How does a nanobody hold on to a helical surface where greasy side chains sit right beside charged ones? Leucines offer packing, but covering them can mean burying a neighbouring glutamate or arginine, which costs energy unless the charge finds a partner. That was the problem posed by this target, an RRM domain-containing protein from a flowering plant. Every structure and verdict you will hear about came from a computer prediction of the interface, and none from the bench.

Here is the target: MDCVVQNYTAGNPAPVLYVKNLAKDVIADDFYYIFGSLFGSVEAAKSGLQVKLMQEGRMRGQAFLTFPSIELAHLALNRVNGYVLKGKPMIIQFGRNPLLLKLDLVHLLYNR

And here is the starting nanobody: QVQLQESGGGLVQAGSSLRLACAATGSGFIISLMGWYRQAPGKQRGMVAIIFSSGSTQYADSVKGRFTISRDNAKNTVYLQMNSLKPEDTATYYCHAAVRYRYSSSNRLYEYWGQGTQVTVSS

In silico complex, binder last:
């Protein structure tokens, strides 16, 4: 995999978190439970947090978590980076919104 | 180092109002967000209200329309106006702040919590 648009520098906050090192039995509900207190309840997390869990291919064991705001994503990263979920510590960094990444690729193609 | 001091809790009857205050003190910090969380016995601590540095706010569904968070930026103080209180609002309320330090080369947030103030609502 050559992800030339994966430009995640430390300290560049974004509303998306990129999660790696997930145990194979992790499911989307695990994230809603983890972030329930941040959203006020598990139900609020289900409506406010978008979870894109990669279960196949090269990105297996990875997820993108989209938060309603940059500040909330930043707080979430600060609280749970390194948290052991189902036996494996999560590695979390700021990610790019998948839609914005798609738009960036179109932009690069047009401006070449 | 930031210290958070809450005030304004107490015992009130259902239908009453309370106003909580939380002052952040220390030097060299910039507040990213402040807010209130609450924890009742046997339940996890959950968000009640957050005010972001932008001024936008977020509320738990259970308190929308009854609680209002506001901020005095000059004093680094947030307030929680709690109207139409119900017995289910009974909890320990914790002030929370997430800050950056002005002279840090890092974007790391530092979280601080108050000691908690009890709000008890009787029927």
């Amino acid at each position: 995999m050559d992800c030339v648009v994966q430009n995640y520098t430390a300290g560049n906050p974004a509303p998306v978190l990129y999660v790696k090192n997930l145990a194979k039995d992790v499911i989307a509900d695990d994230f809603y439970y983890i972030f329930g207190s941040l959203f006020g309840s598990v139900e609020a997390a289900k409506s406010g947090l978008q979870v894109k869990l990669m279960q196949e291919g090269r990105m297996r064991g990875q997820a993108f978590l989209t938060f309603p705001s940059i500040e909330l994503a930043h707080l979430a990263l600060n609280r749970v980076n390194g948290y052991v979920l189902k036996g494996k510590p999560m590695i979390i960094q700021f990610g790019r919104n998948p839609l914005l990444l798609k738009l960036d690729l179109v932009h690069l193609l047009y401006n070449r | 180092q930031v210290q958070l001091q809450e005030s304004g809790g107490g015992l009130v009857q259902a239908g009453s109002s309370l106003r909580l205050a939380c002052a952040a003190t220390g030097s060299g910090f910039i507040i990213s967000l402040m807010g209130w969380y609450r924890q009742a016995p046997g339940k996890q601590r959950g968000m009640v209200a957050i005010i972001f540095s932008s001024g936008s706010t977020q509320y738990a569904d259970s308190v929308k329309g009854r609680f209002t968070i506001s901020r005095d930026n000059a004093k680094n103080t947030v307030y929680l106006q709690m109207n139409s209180l119900k017995p289910e609002d009974t909890a320990t309320y914790y002030c929370h702040a997430a800050v950056r330090y002005r002279y840090s080369s890092s974007n790391r947030l530092y979280e601080y919590w108050g000691q908690g103030t009890q709000v008890t609502v009787s029927s």

Residues are numbered straight along each chain, without an antibody numbering scheme. At the outset, the binder's CDR1 and CDR2 lay against target E71 and L75, its framework touched S37, F39 and R79, and its CDR3 reached G11, H74, L75, N78 and R79. In each trial a script mutated the binder, always working from the best design so far.

Trial 1 combined L33→P, A98→L and N107→I, and the modelled interface deteriorated. In CDR1, L33 had packed on target E71 and L75. In CDR3, A98 had grazed L75, and N107 had hydrogen-bonded to the backbone of G11. Proline restricts a backbone and isoleucine cannot make that side-chain bond, but the variant had no reliable placement, so we cannot apportion blame.

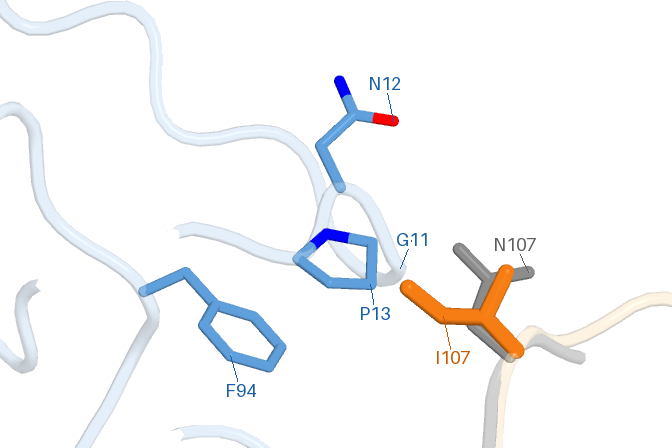
N107→I near G11, N12, P13 and F94, with the old side chain in gray, the new in orange and the target's residues in blue. Here and below, any dashes link polar atoms that lie close in one sampled model; the text follows the consensus of the predictions, so the two can differ.

Trial 2, with F52→R, H96→E and L109→H, scored below the starting design. F52 in CDR2 had rested on target E71, while in CDR3 H96 had covered L75 and L109 had packed on H74 and N78. An arginine near E71 sounds attractive, but these mutations together made the packing surface more polar, and no convincing complex emerged.

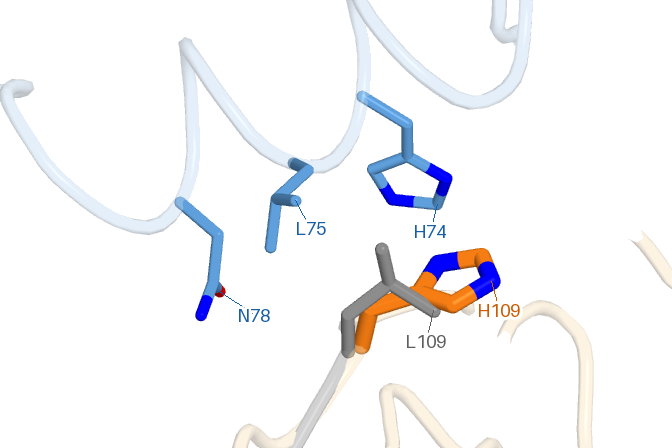
L109→H beside target H74, L75 and N78.

Trial 3 made only L109→F and was predicted to bind worse. The leucine had fitted against target H74 and N78, with its backbone hydrogen-bonded to N78. Phenylalanine is also hydrophobic, yet the binding geometry became uncertain, which suggests that shape mattered here too.

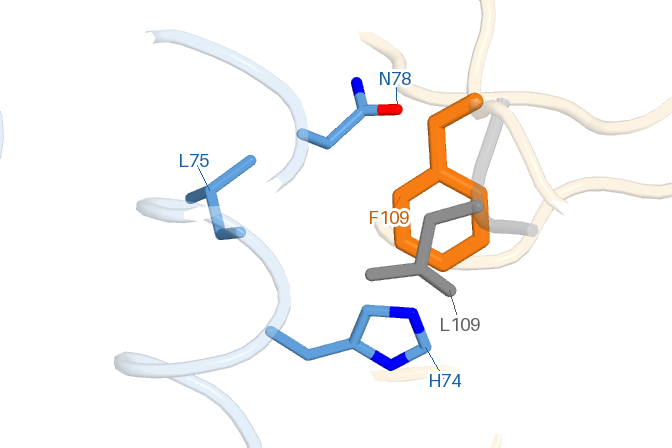
L109→F with target H74, L75 and N78.

In trial 4 came L33→R, F52→Y and R108→H, a set predicted to be damaging. It put a charge where L33 had met target E71 and L75, added a hydroxyl to the ring on E71, and replaced a CDR3 arginine that only brushed N78. Without a dependable pose, the three effects could not be separated.

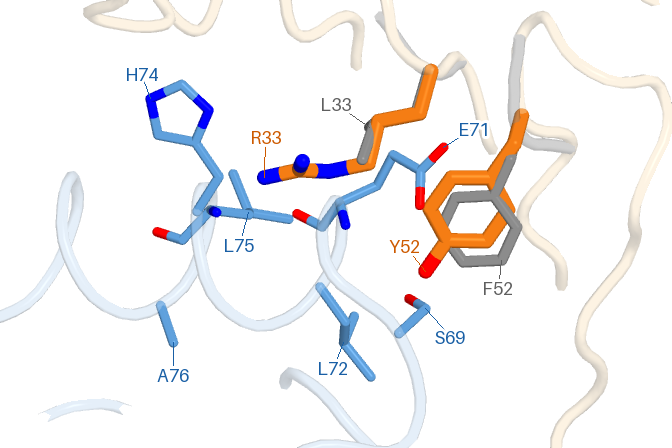
F52→Y and L33→R among target S69, E71, L72, H74, L75 and A76.

Trial 5 was Q58→F, in CDR2, and the modelled interface improved. The glutamine had hardly reached target F39 and L72, whereas the phenylalanine packed on L72. The backbone of framework R45 also gained a hydrogen bond to target S37. Covering a leucine with a nonpolar ring plausibly explains the gain, and this became the best design so far.

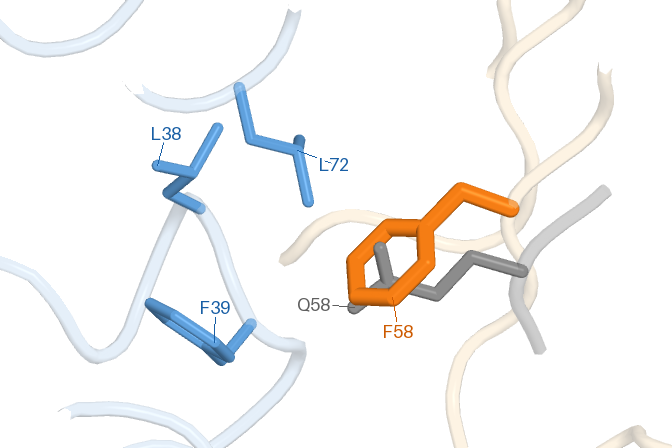
Q58→F near target L38, F39 and L72.

With S32→N, N107→G and E111→D, trial 6 scored far below that design, and its placement was unreliable. S32 in CDR1 had no steady contact, and N107 by now only skimmed target H74, but E111 in CDR3 had formed a salt bridge with R79. Aspartate keeps the charge on a shorter arm and may have fallen short, though the new glycine could also have loosened the loop.

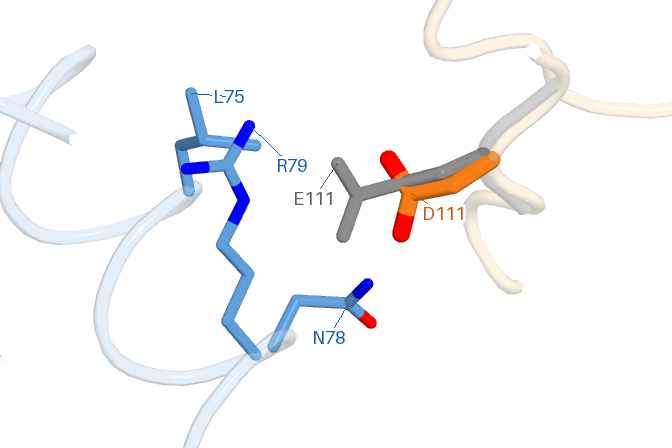
E111→D beside target L75, N78 and R79.

Trial 7 introduced F58→H, and predicted binding got worse. The phenylalanine had lain on target L72; with histidine, the binder found no settled position. A smaller, more polar ring was probably a poorer partner for leucine.

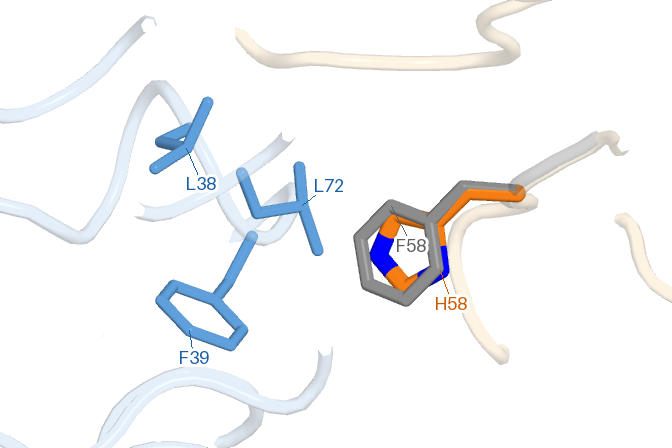
F58→H near target L38, F39 and L72.

For trial 8 the mutation was F52→V, which was predicted to be advantageous. The phenylalanine had by then been touching target E71 and L72, and valine kept only E71. Around it, binder S53 gained a hydrogen bond to E71, L33 regained packing on E71, and framework M47 reached G40. Meanwhile the framework lost its hydrogen bonds to S37 and its packing on L38. The smaller side chain may have let CDR2 settle around the glutamate. V52 joined F58 in the best design so far.

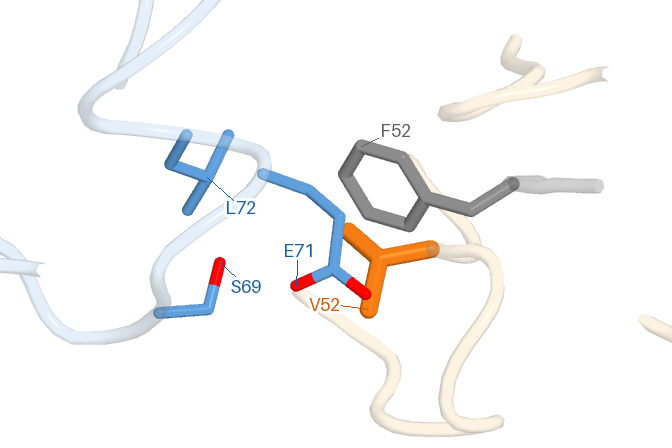
F52→V with target S69, E71 and L72.

Trial 9, S54→Q, left the modelled interface about as good as before. This CDR2 serine had hydrogen-bonded to target E71 through both backbone and side chain. Glutamine kept only the backbone bond, so the hydroxyl seemed dispensable, but with nothing gained, serine stayed.

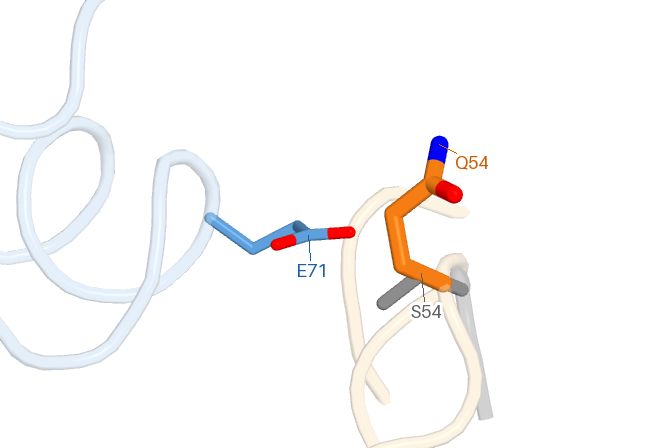
S54→Q next to target E71.

Trial 10 brought together S32→T, L33→I and L109→P, and was predicted to bind far worse. Position 32 still only grazed target E71. I33 kept E71 and L75 and added L72, while P109 retained the packing on H74, L75 and N78 and the backbone bond to N78. The contacts do not explain so large a drop.

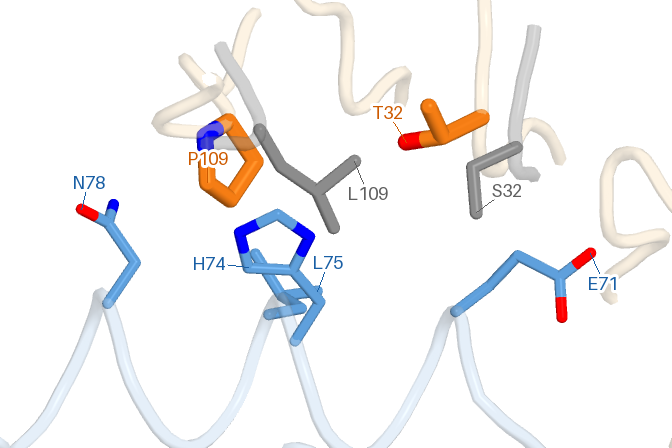
L109→P and S32→T with target E71, H74, L75 and N78.

Under V52→F, S56→N and F58→H, in trial 11, the modelled interface deteriorated sharply. F52 touched target L72 again as well as E71, and position 56 made no steady contact either way. H58 gave up the phenylalanine's packing on P68 and L72, merely brushing F39, and binder M47 lost G40. This agreed with the earlier single mutations at 52 and 58.

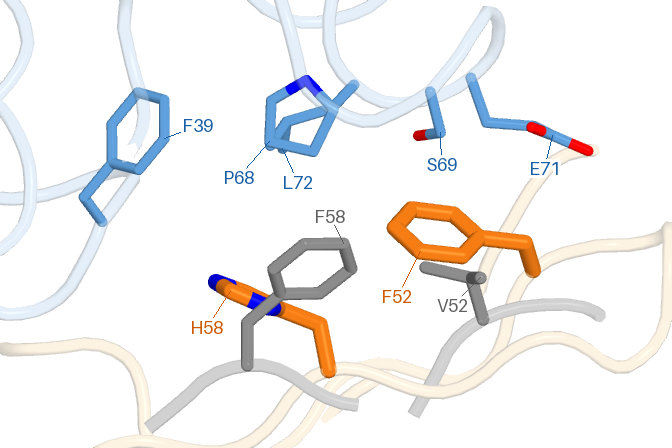
V52→F and F58→H among target F39, P68, S69, E71 and L72.

Trial 12 tested E111→S, which scored far below the best design so far. The glutamate had packed on target L75 and R79 and paired with the arginine's charge. With serine, the nanobody adopted a different pose, leaving that position faintly touching G11 and N12. The salt bridge may therefore have helped to orient the whole binder.

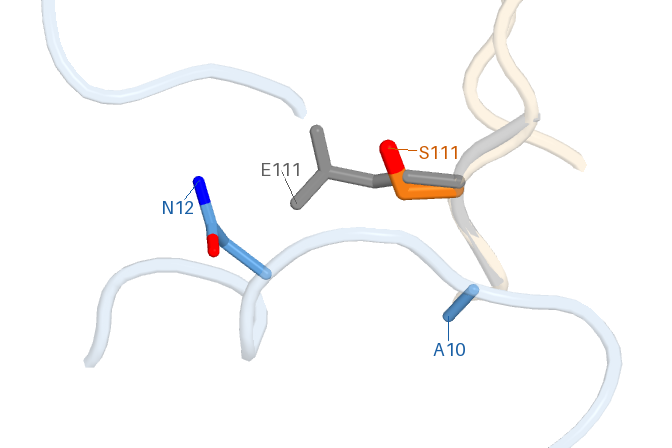
E111→S with target A10 and N12.

Trial 13 carried S32→L, R100→K and N107→L, and it was predicted to bind better. Where S32 had barely met target E71, leucine packed on E71, H74 and Y110. In CDR3, R100 had lacked a steady partner, whereas lysine lay against Y110, albeit near the like charge of R112. L107 kept the asparagine's packing on P13 and backbone bond to H74, and added packing on H74. Broader nonpolar contact is a reasonable explanation, though no one mutation can take the credit. All three were carried forward.

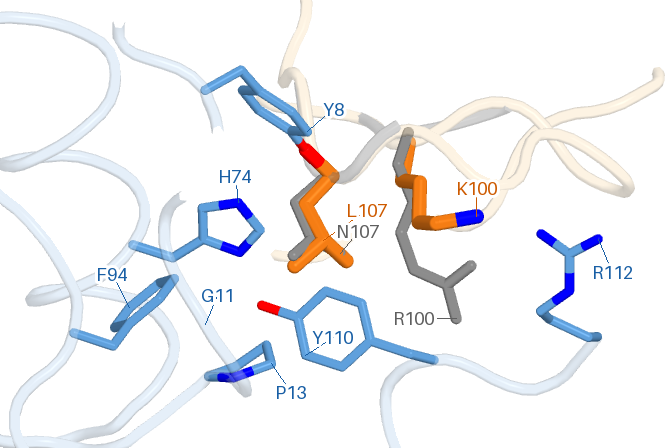
N107→L and R100→K amid target Y8, G11, P13, H74, F94, Y110 and R112.

In trial 14, E111→V was predicted to be highly damaging. Valine might in principle pack on target L75, as the glutamate had, but it offers no charge to R79, and the complex could no longer be placed with confidence.

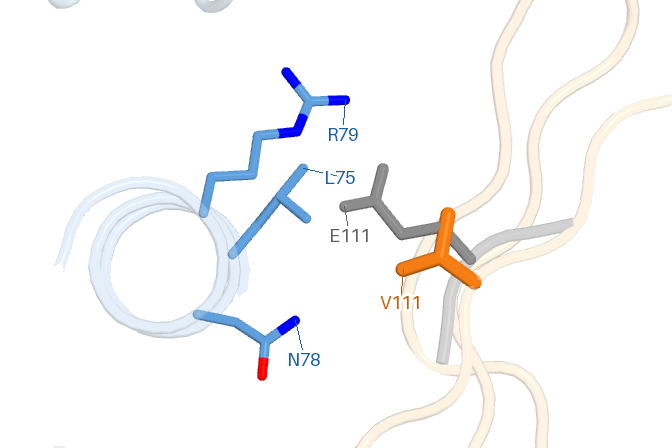
E111→V beside target L75, N78 and R79.

Trial 15 put S104→W into CDR3 and scored below the best design so far. The serine's backbone had hydrogen-bonded to target R112, while tryptophan made no lasting contact. Perhaps the bulky ring shifted the loop away.

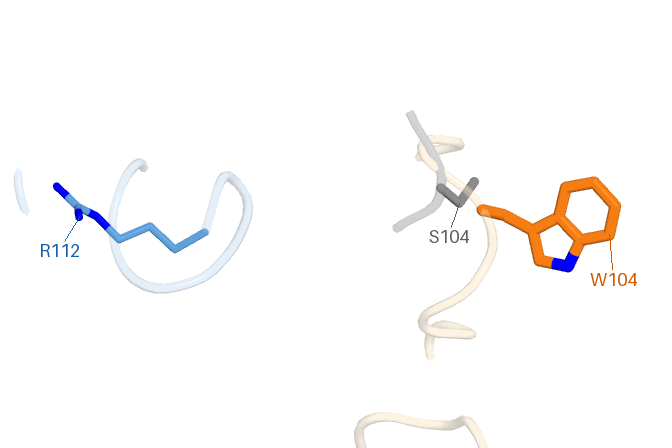
S104→W near target R112.

With L109→G, in trial 16, predicted binding fell steeply. The leucine had nestled against target H74, L75 and N78. Glycine removed that side chain and probably made the loop more flexible, and no clear binding mode remained.

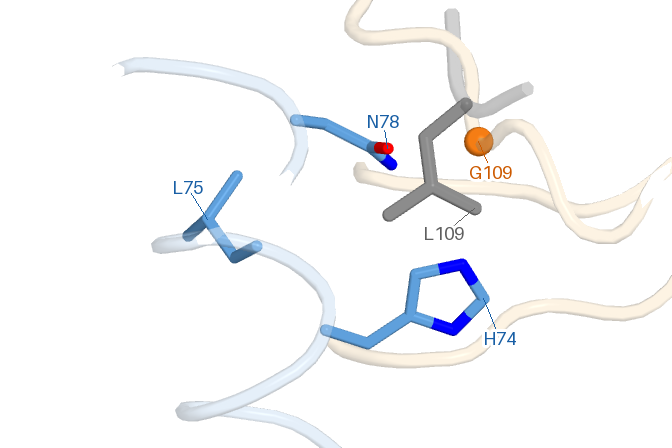
L109→G with target H74, L75 and N78.

Trial 17 was L109→N, and the modelled interface deteriorated severely, again without a trustworthy pose. Asparagine resembles leucine in outline but is polar, so size alone apparently could not preserve the packing on target H74, L75 and N78.

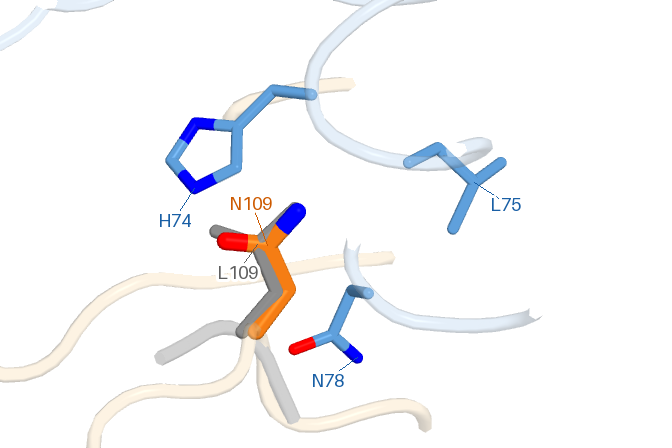
L109→N against target H74, L75 and N78.

Trial 18, E111→Y, was predicted to bind much worse. An aromatic ring can stack on an arginine, but exchanging the salt bridge to target R79 for that possibility left the binder's position unresolved. As with serine and valine, the missing negative charge is the likely cause.

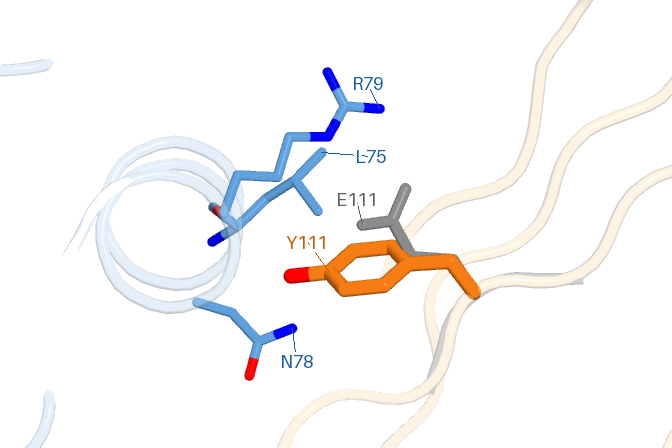
E111→Y beside target L75, N78 and R79.

The best design overall was thus the one from trial 13, carrying S32→L, F52→V, Q58→F, R100→K and N107→L. It scored far above the start, although confidence in its predicted interface was only moderate.

Here is its sequence: QVQLQESGGGLVQAGSSLRLACAATGSGFIILLMGWYRQAPGKQRGMVAIIVSSGSTFYADSVKGRFTISRDNAKNTVYLQMNSLKPEDTATYYCHAAVKYRYSSSLRLYEYWGQGTQVTVSS

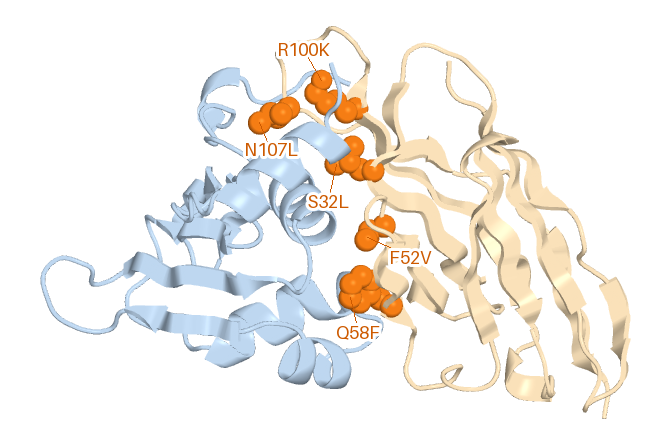
The final complex, with the target in pale blue, the binder in pale orange and the side chains that differ from the start as orange spheres.

So what does this target want? The predictions favored a binder that covered the helical stretch from target E71 to R79 and gave both of those charges a partner. The clearest preferences were in the binder's CDR3: glutamate at 111 to pair with R79, and leucine at 109 against H74, L75 and N78. In CDR2, they favored phenylalanine at 58 on P68 and L72, and a compact valine at 52, with S53 and S54 hydrogen-bonding to E71. L32, K100 and L107 were favored as a group, extending the packing over H74 and Y110. L33 stayed on E71 and L75, though it was never tested alone.

The things to avoid, by these predictions, were losing the charge at 111, making 109 aromatic, polar or empty, and placing histidine at 58, phenylalanine at 52 or tryptophan at 104. Added hydrophobic bulk was favored only where it appeared to fit.